Target, a DUF2442 domain-containing protein from Pseudomonadota: MFPDVIAVETLPDYCLLLTFANNEQKRFDMKPYLHATVFQPLKDPNIFNRAHVDYGTVAWSDDIDIAPETLYSLSV

Starting nanobody: QVQLVESGGALVQPGGSLRLSCAASGFTSPLRYMRWYRQAPGKEREWVAGMDSVFDFISYEDSVKGRFTISRDDARNTVYLQMNSLKPEDTAVYYCNVYRRRDYWGQGTQVTVSS

Co-folded model of the target and the binder:
Amino acid sequence: MFPDVIAVETLPDYCLLLTFANNEQKRFDMKPYLHATVFQPLKDPNIFNRAHVDYGTVAWSDDIDIAPETLYSLSV
Amino acid sequence: QVQLVESGGALVQPGGSLRLSCAASGFTSPLRYMRWYRQAPGKEREWVAGMDSVFDFISYEDSVKGRFTISRDDARNTVYLQMNSLKPEDTAVYYCNVYRRRDYWGQGTQVTVSS
Repeated sequence: MFPDVIAVETLPDYCLLLTFANNEQKRFDMKPYLHATVFQPLKDPNIFNRAHVDYGTVAWSDDIDIAPETLYSLSV
Repeated sequence: QVQLVESGGALVQPGGSLRLSCAASGFTSPLRYMRWYRQAPGKEREWVAGMDSVFDFISYEDSVKGRFTISRDDARNTVYLQMNSLKPEDTAVYYCNVYRRRDYWGQGTQVTVSS
């Protein structure tokens, strides 16, 4: 069982500061994944900085999001 | 138009193995994260395993770790659950799930583990 994301803040160098429903705060480094086709638009900082919470996870658009299990498990 | 079809459920003895399949169709972009859930009689549906192929991330519920393996065939848009060392408490209807702004569910496939 994985907690929902309830807040996101963008940090320098393609990082996210995530707050989860269990009150944990964790960092997620997006850099290793920017080569994936779905995430290539995020290389533009104006697009990356549009990160927002949507349905318990982080989304940038209708087609660009990350599952909450992935965010929780791979964040530090 | 979205369709998830599970298959592979059967009656098997304790200690046995089964491989479940979930074929997905009707999605407009490649699936990135797929999940297996199960529901035993009189119980809430519970998460079993999940796979995020973009991040090469796989996770399991504690009671199935080491016994179940989730995998995927991108060419067939199909996710699998290999279940080994099955126990009577694994008896349930197994559901495939995809989350894409909402949950999409298959019809389920019955797994029964009994002697």

The site combines a hydrophobic patch around target Tyr33, Val38 and Phe39 with acidic loop residues (Asp62, Asp63, Asp65) and a helix bearing Glu69, Thr70 and Ser73. The binder's CDR2 covers the patch and part of the helix, while arginines in CDR1 and CDR3 pair with the acids.

Numbering is sequential along each chain and follows no antibody scheme. All structures and binding effects here are computed, not measured. Each candidate is built on and compared with the baseline, the best design so far.

## Candidate 1: F55L, S59Y, R102G

Binder Phe55 rests against target Phe28, Tyr33, Phe39, Ile66, Thr70 and Leu74. Binder Ser59 grazes target Phe2, and Arg102 has no steady partner. With these mutations, predicted affinity rises sharply, and all three enter the baseline.

Leu55 keeps only target Tyr33 and Phe39. Tyr59 replaces binder Phe57 against target Glu69, Thr70 and Ser73, hydrogen-bonding to Thr70, while binder Trp47 gains a hydrogen bond to Glu69. Better coverage of the helix may contribute, though this candidate cannot separate the three effects.

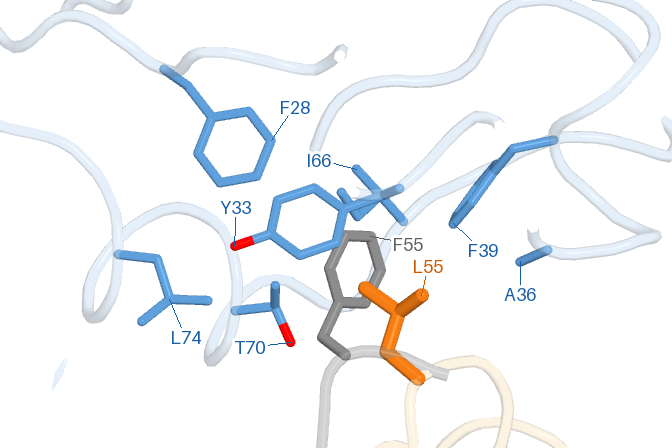
F55L, with the old side chain gray and the new one orange, among blue target residues including Tyr33, Phe39 and Leu74. Throughout, dashed lines are the polar contacts of just the one model drawn; the text counts only contacts that most of the models share.

## Candidate 2: M34I, D56E

Neither Met34 nor Asp56 of the binder touches the target steadily. Bearing these substitutions, the binder is predicted to bind about as strongly as before, and the baseline stays. The replacements also lack steady contacts, which probably explains the similarity.

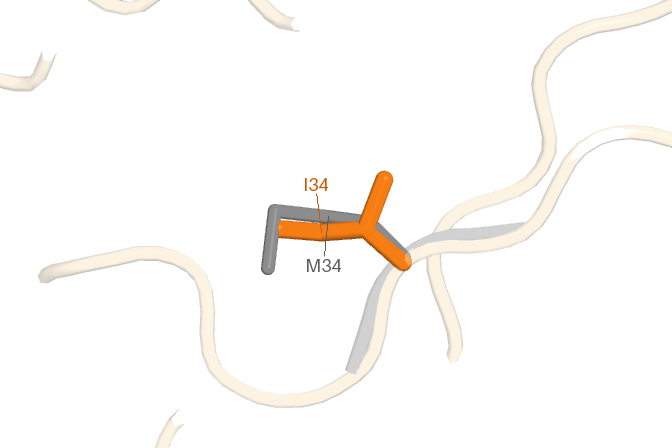
M34I, with no target residue close enough to draw.

## Candidate 3: D52E

Binder Asp52 lies against target Ala67 and hydrogen-bonds to Thr70. Following D52E, the binder is expected to bind far less tightly. No reliable bound arrangement emerges. Glutamate keeps the charge but adds a methylene, suggesting that side-chain length matters here.

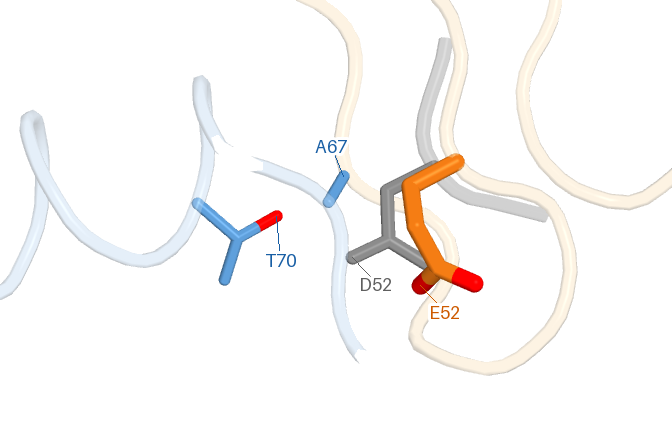
D52E beside target Ala67 and Thr70.

## Candidate 4: D52I, L55Y, Y99P

Binder Asp52 meets target Ala67 and Thr70, and Leu55 meets target Tyr33 and Phe39. Binder Tyr99 touches target Tyr55 and Thr57 and hydrogen-bonds to the Asp54 backbone. Together, the changes greatly decrease predicted affinity.

The binder cannot be placed with confidence. Lost hydrogen bonds or a proline-distorted CDR3 could be responsible.

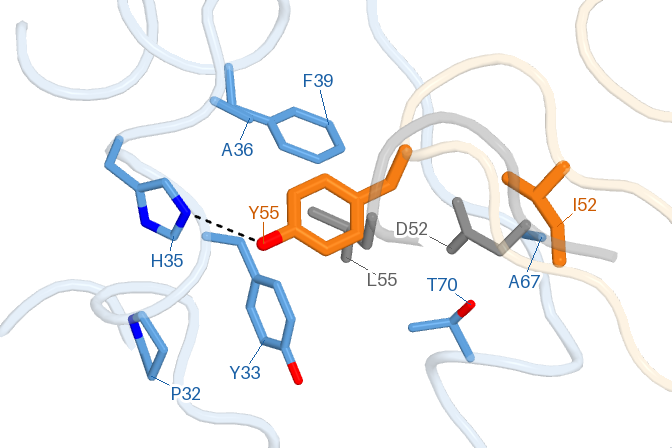
L55Y and D52I near target Tyr33, Phe39, Ala67 and Thr70.

## Candidate 5: D52T

Binder Asp52 offers a carboxylate to target Thr70, beside Ala67. For the D52T variant, we'd expect much weaker binding than the baseline's. Its contacts remain uncertain. Threonine can hydrogen-bond but is neutral and branched near the backbone, so polarity alone seems insufficient.

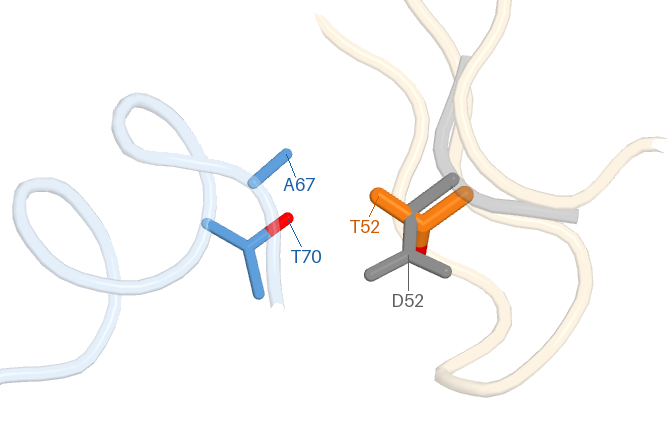
D52T next to target Ala67 and Thr70.

## Candidate 6: D52Y, F57I, Y59F

Binder Asp52 and Tyr59 both hydrogen-bond to target Thr70, while binder Phe57 leans on target Tyr33 and Leu74. This combination is predicted to hinder binding severely.

No dependable complex results. Replacing both partners of Thr70 is a plausible cause, although the smaller residue at 57 may also matter.

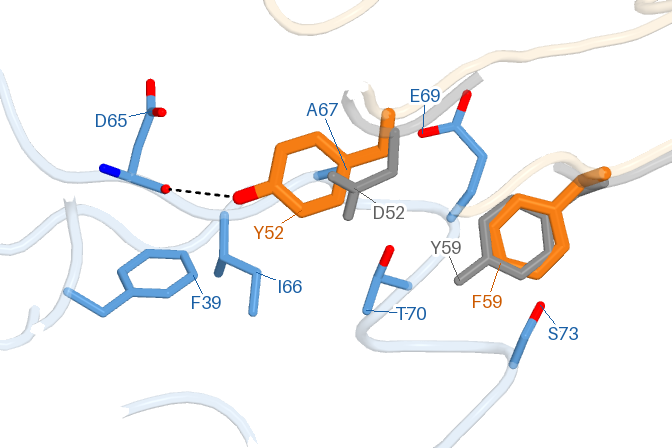
Y59F and D52Y near target Ala67, Glu69, Thr70 and Ser73.

## Candidate 7: Y33I, R35Y, D52S

Binder Tyr33 lies along target Asp65, Ile66 and Ala67, Arg35 forms a salt bridge with target Glu69, and Asp52 bonds to target Thr70. With these mutations, computed affinity drops steeply.

The bound geometry is unresolved. Losing the salt bridge along with two hydrogen-bonding side chains may leave too little to orient the binder.

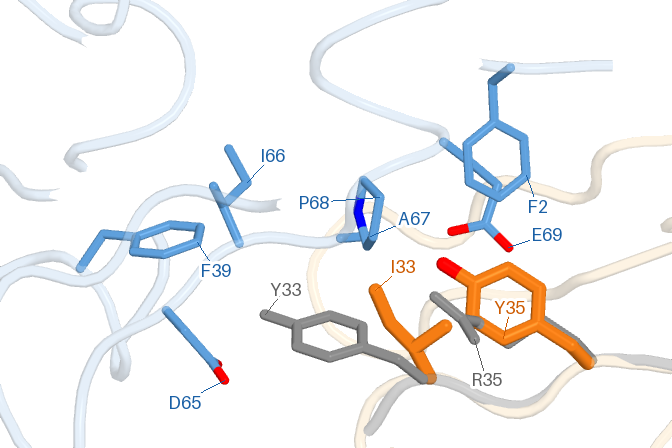
Y33I and R35Y, laid onto the earlier design's pose, near target Asp65, Ile66, Ala67 and Glu69.

## Candidate 8: L55M, Y99W

Binder Leu55 touches target Tyr33 and Phe39, and Tyr99 engages target Asp54, Tyr55 and Thr57. Bearing both substitutions, the binder is predicted to bind far less strongly.

Met55 adds target Phe28, Ile66 and Thr70. Trp99 meets target Thr57, Asp65 and Ala67, giving up Tyr55 and the Asp54 hydrogen bond. Binder Trp47 loses its bond to target Glu69, so the longer side chains may shift the fit.

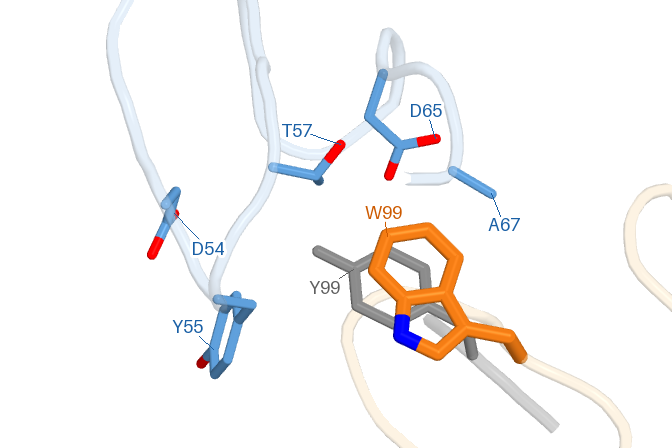
Y99W among target Asp54, Tyr55, Thr57, Asp65 and Ala67.

## Candidate 9: D52M, Y59H

Binder Asp52 and Tyr59 share target Thr70 as a hydrogen-bond partner. Following these mutations, modelled binding is much looser. No trustworthy placement emerges. Methionine probably cannot replace the carboxylate's bond, and histidine may lack tyrosine's reach.

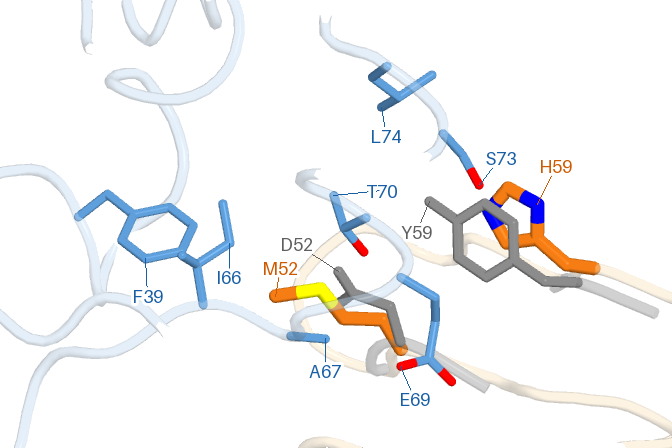
D52M and Y59H near target Ala67, Glu69, Thr70 and Ser73.

## Candidate 10: Y59S

Binder Tyr59 covers target Glu69, Thr70 and Ser73. Restoring serine greatly decreases predicted affinity.

Ser59 makes no lasting contact, binder Trp47 loses target Glu69, and binder Asp52 loses target Ala67. This reversal isolates Tyr59 as a contributor, apparently both through its own contacts and by supporting its neighbours.

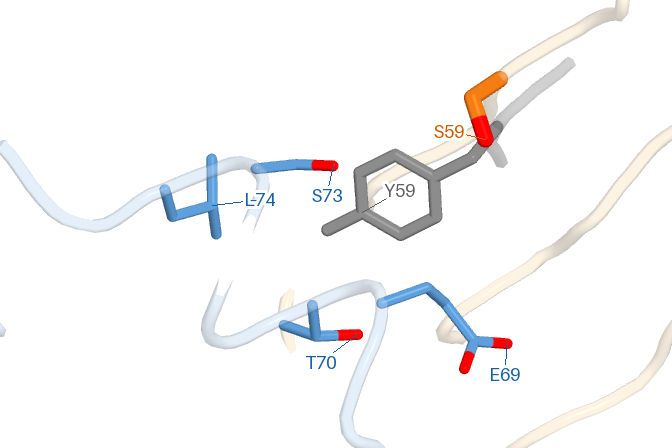
Y59S beside target Glu69, Thr70, Ser73 and Leu74.

## Candidate 11: M34I, Y99L

Binder Met34 has no steady partner, while Tyr99 touches target Tyr55 and Thr57 and bonds to the Asp54 backbone. For this variant, we'd expect stronger binding, and both mutations join the baseline.

Leu99 sits against target Tyr55 and Pro68, and Ile34 stays off the interface. A better hydrophobic fit may outweigh the lost hydrogen bond. Candidate 2 hints that M34I does little, but neither mutation is tested alone.

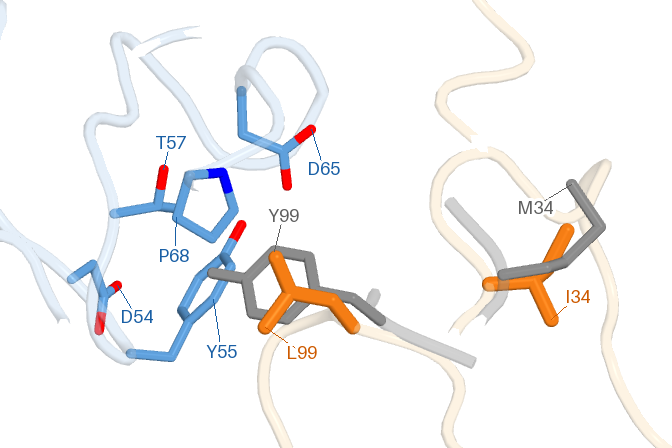
Y99L and M34I, with target Asp54, Tyr55, Thr57 and Pro68.

## Candidate 12: V54M, L99S

Binder Val54 contacts target Val38 and Phe39, and Leu99 contacts target Tyr55 and Pro68. This pair of mutations is predicted to hinder binding badly.

Met54 retains only Val38, Ser99 has no steady partner, and binder Trp47 loses its bond to target Glu69. Reduced hydrophobic packing probably outweighs the contacts gained elsewhere.

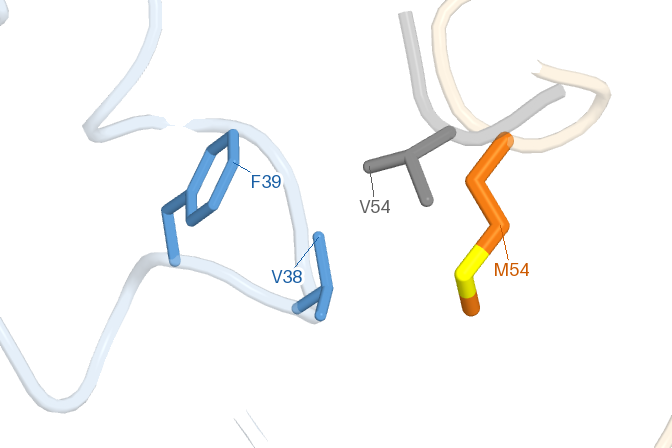
V54M beside target Val38 and Phe39.

## Candidate 13: L55F, L99F

Binder Leu55 rests on target Tyr33 and Phe39, and Leu99 on target Tyr55 and Pro68. With phenylalanine at both positions, predicted affinity falls sharply.

Phe55 regains its broad starting contacts, while Phe99 leaves target Tyr55 and meets Thr57, Ala67 and Pro68. Binder Arg35 and Trp47 lose packing against target Glu69. As in candidate 8, extra local contact may come at the expense of the wider fit.

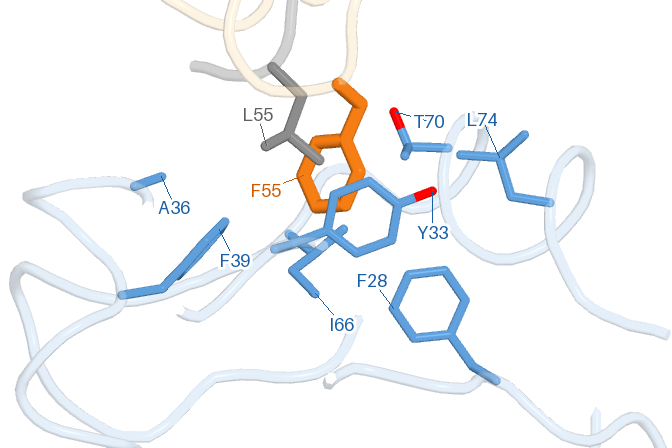
L55F among target Phe28, Tyr33, Phe39, Ile66, Thr70 and Leu74.

## Candidate 14: Y33H, V54A, R101V

Binder Tyr33 spans target Asp65 to Ala67, Val54 touches target Val38 and Phe39, and Arg101 forms salt bridges with target Asp54 and Asp62. Bearing these substitutions, the binder is expected to bind much less strongly.

His33 still hydrogen-bonds to Asp65, but Ala54 loses Val38 and Val101 merely brushes target Tyr55. Lost charge pairing and thinner packing are likely causes.

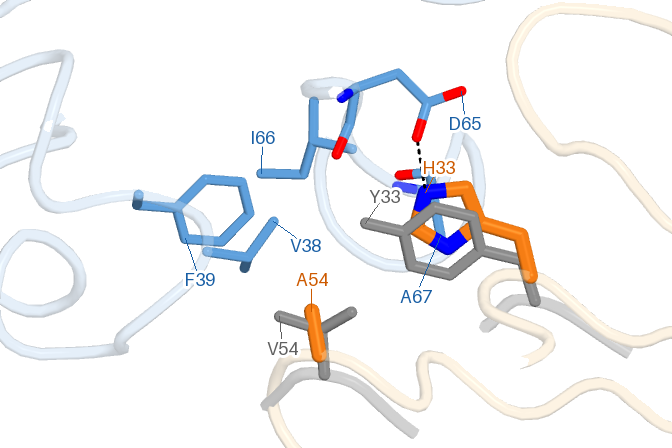
Y33H and V54A near target Val38, Phe39, Asp65, Ile66 and Ala67.

## Candidate 15: Y59S

In the baseline now carrying Leu99, binder Tyr59 still covers target Glu69, Thr70 and Ser73. Following Y59S, the binder is predicted to bind far less tightly.

Ser59 only skims Glu69 and Ser73, and binder Trp47 again loses its hydrogen bond. Binder Phe57 picks up Thr70 and Ser73, apparently without compensating.

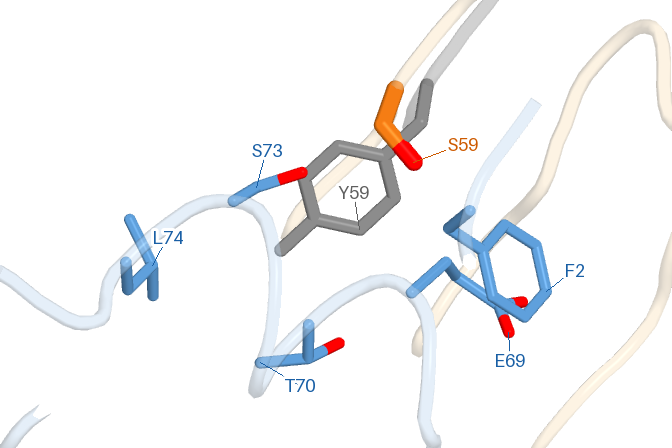
Y59S with target Phe2, Glu69, Thr70, Ser73 and Leu74.

## Candidate 16: Y33R, Y59A

Binder Tyr33 hydrogen-bonds to the backbone of target Asp65, and Tyr59 to target Thr70. Changing both greatly decreases computed affinity.

No convincing complex emerges. Removing the Tyr59 ring could suffice, judging from Y59S, so the effect of Arg33 remains unknown.

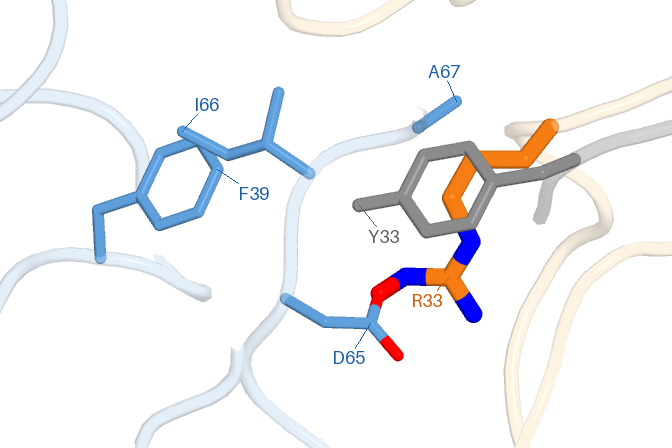
Y33R near target Phe39, Asp65, Ile66 and Ala67.

## Candidate 17: S53T

Binder Ser53, in CDR2, makes no steady target contact. For the S53T variant, we'd expect stronger binding, and it becomes the baseline.

Thr53 has no steady partner either, so contacts do not explain the gain. Its extra methyl might stabilize the loop between binder Asp52 and Val54.

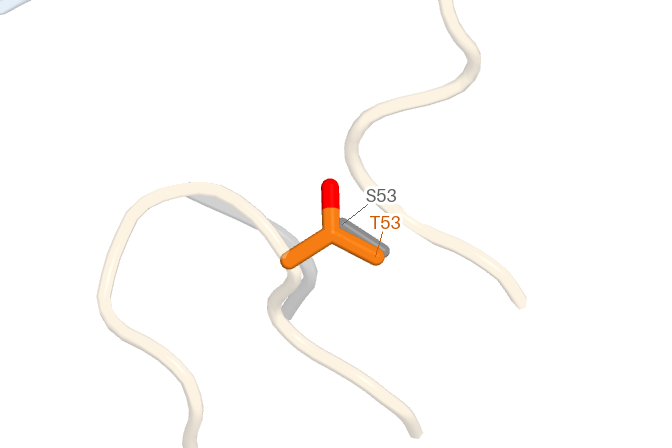
S53T, with no target residue near enough to draw.

## Candidate 18: V54Y, L99K, R101Y

Binder Val54 touches target Val38 and Phe39, Leu99 touches target Tyr55 and Pro68, and Arg101 pairs with target Asp62. Together, these mutations are predicted to hinder binding severely.

Tyr54 loses Phe39, Lys99 loses Pro68, and Tyr101 trades the salt bridge for a hydrogen bond to the Asp62 backbone. Binder Arg32 gains a salt bridge with target Asp65 as binder Tyr33 releases it. The losses probably add up.

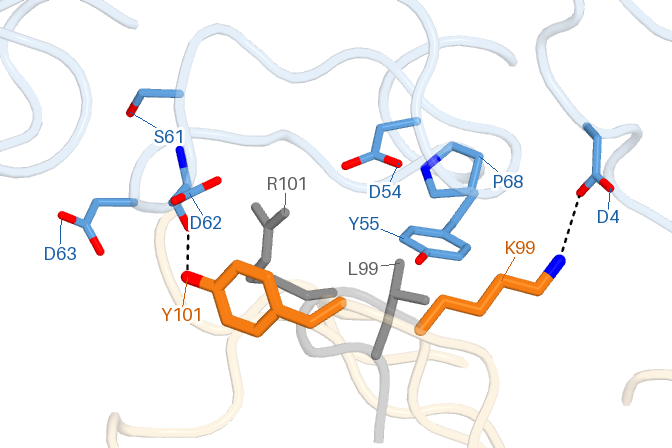
R101Y and L99K near target Asp54, Tyr55, Asp62 and Pro68.

## What the predictions favor

Candidate 17 is the best design, with far stronger predicted binding than the start and a confidently modelled interface. It carries M34I, S53T, F55L, S59Y, Y99L and R102G.

Final nanobody: QVQLVESGGALVQPGGSLRLSCAASGFTSPLRYIRWYRQAPGKEREWVAGMDTVLDFIYYEDSVKGRFTISRDDARNTVYLQMNSLKPEDTAVYYCNVLRRGDYWGQGTQVTVSS

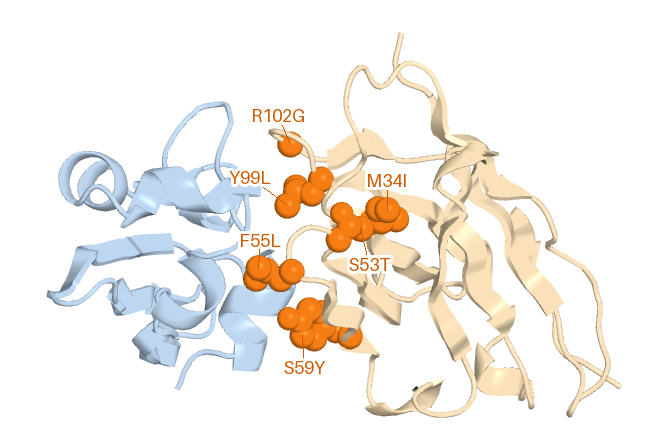
The final complex, with the target pale blue, the binder pale orange and the changed side chains as orange spheres.

The predictions most clearly favor binder Asp52 and Tyr59, a short carboxylate and a hydroxyl-bearing ring that both hydrogen-bond to target Thr70. They also prefer threonine to serine at binder position 53.

Combined mutations suggest, less firmly, compact aliphatic side chains: binder Val54 and Leu55 on the patch around target Phe39, and Leu99 against target Tyr55 and Pro68. The favored design also keeps binder Arg32 and Tyr33 on the acidic loop, Arg35 and Trp47 on target Glu69, and Arg101 paired with target Asp62.

The predictions argue against replacing binder Asp52, shrinking Tyr59 or removing salt bridges. They also disfavor enlarging positions 55 and 99 together, which adds local contacts but costs binder Trp47 its hydrogen bond to target Glu69.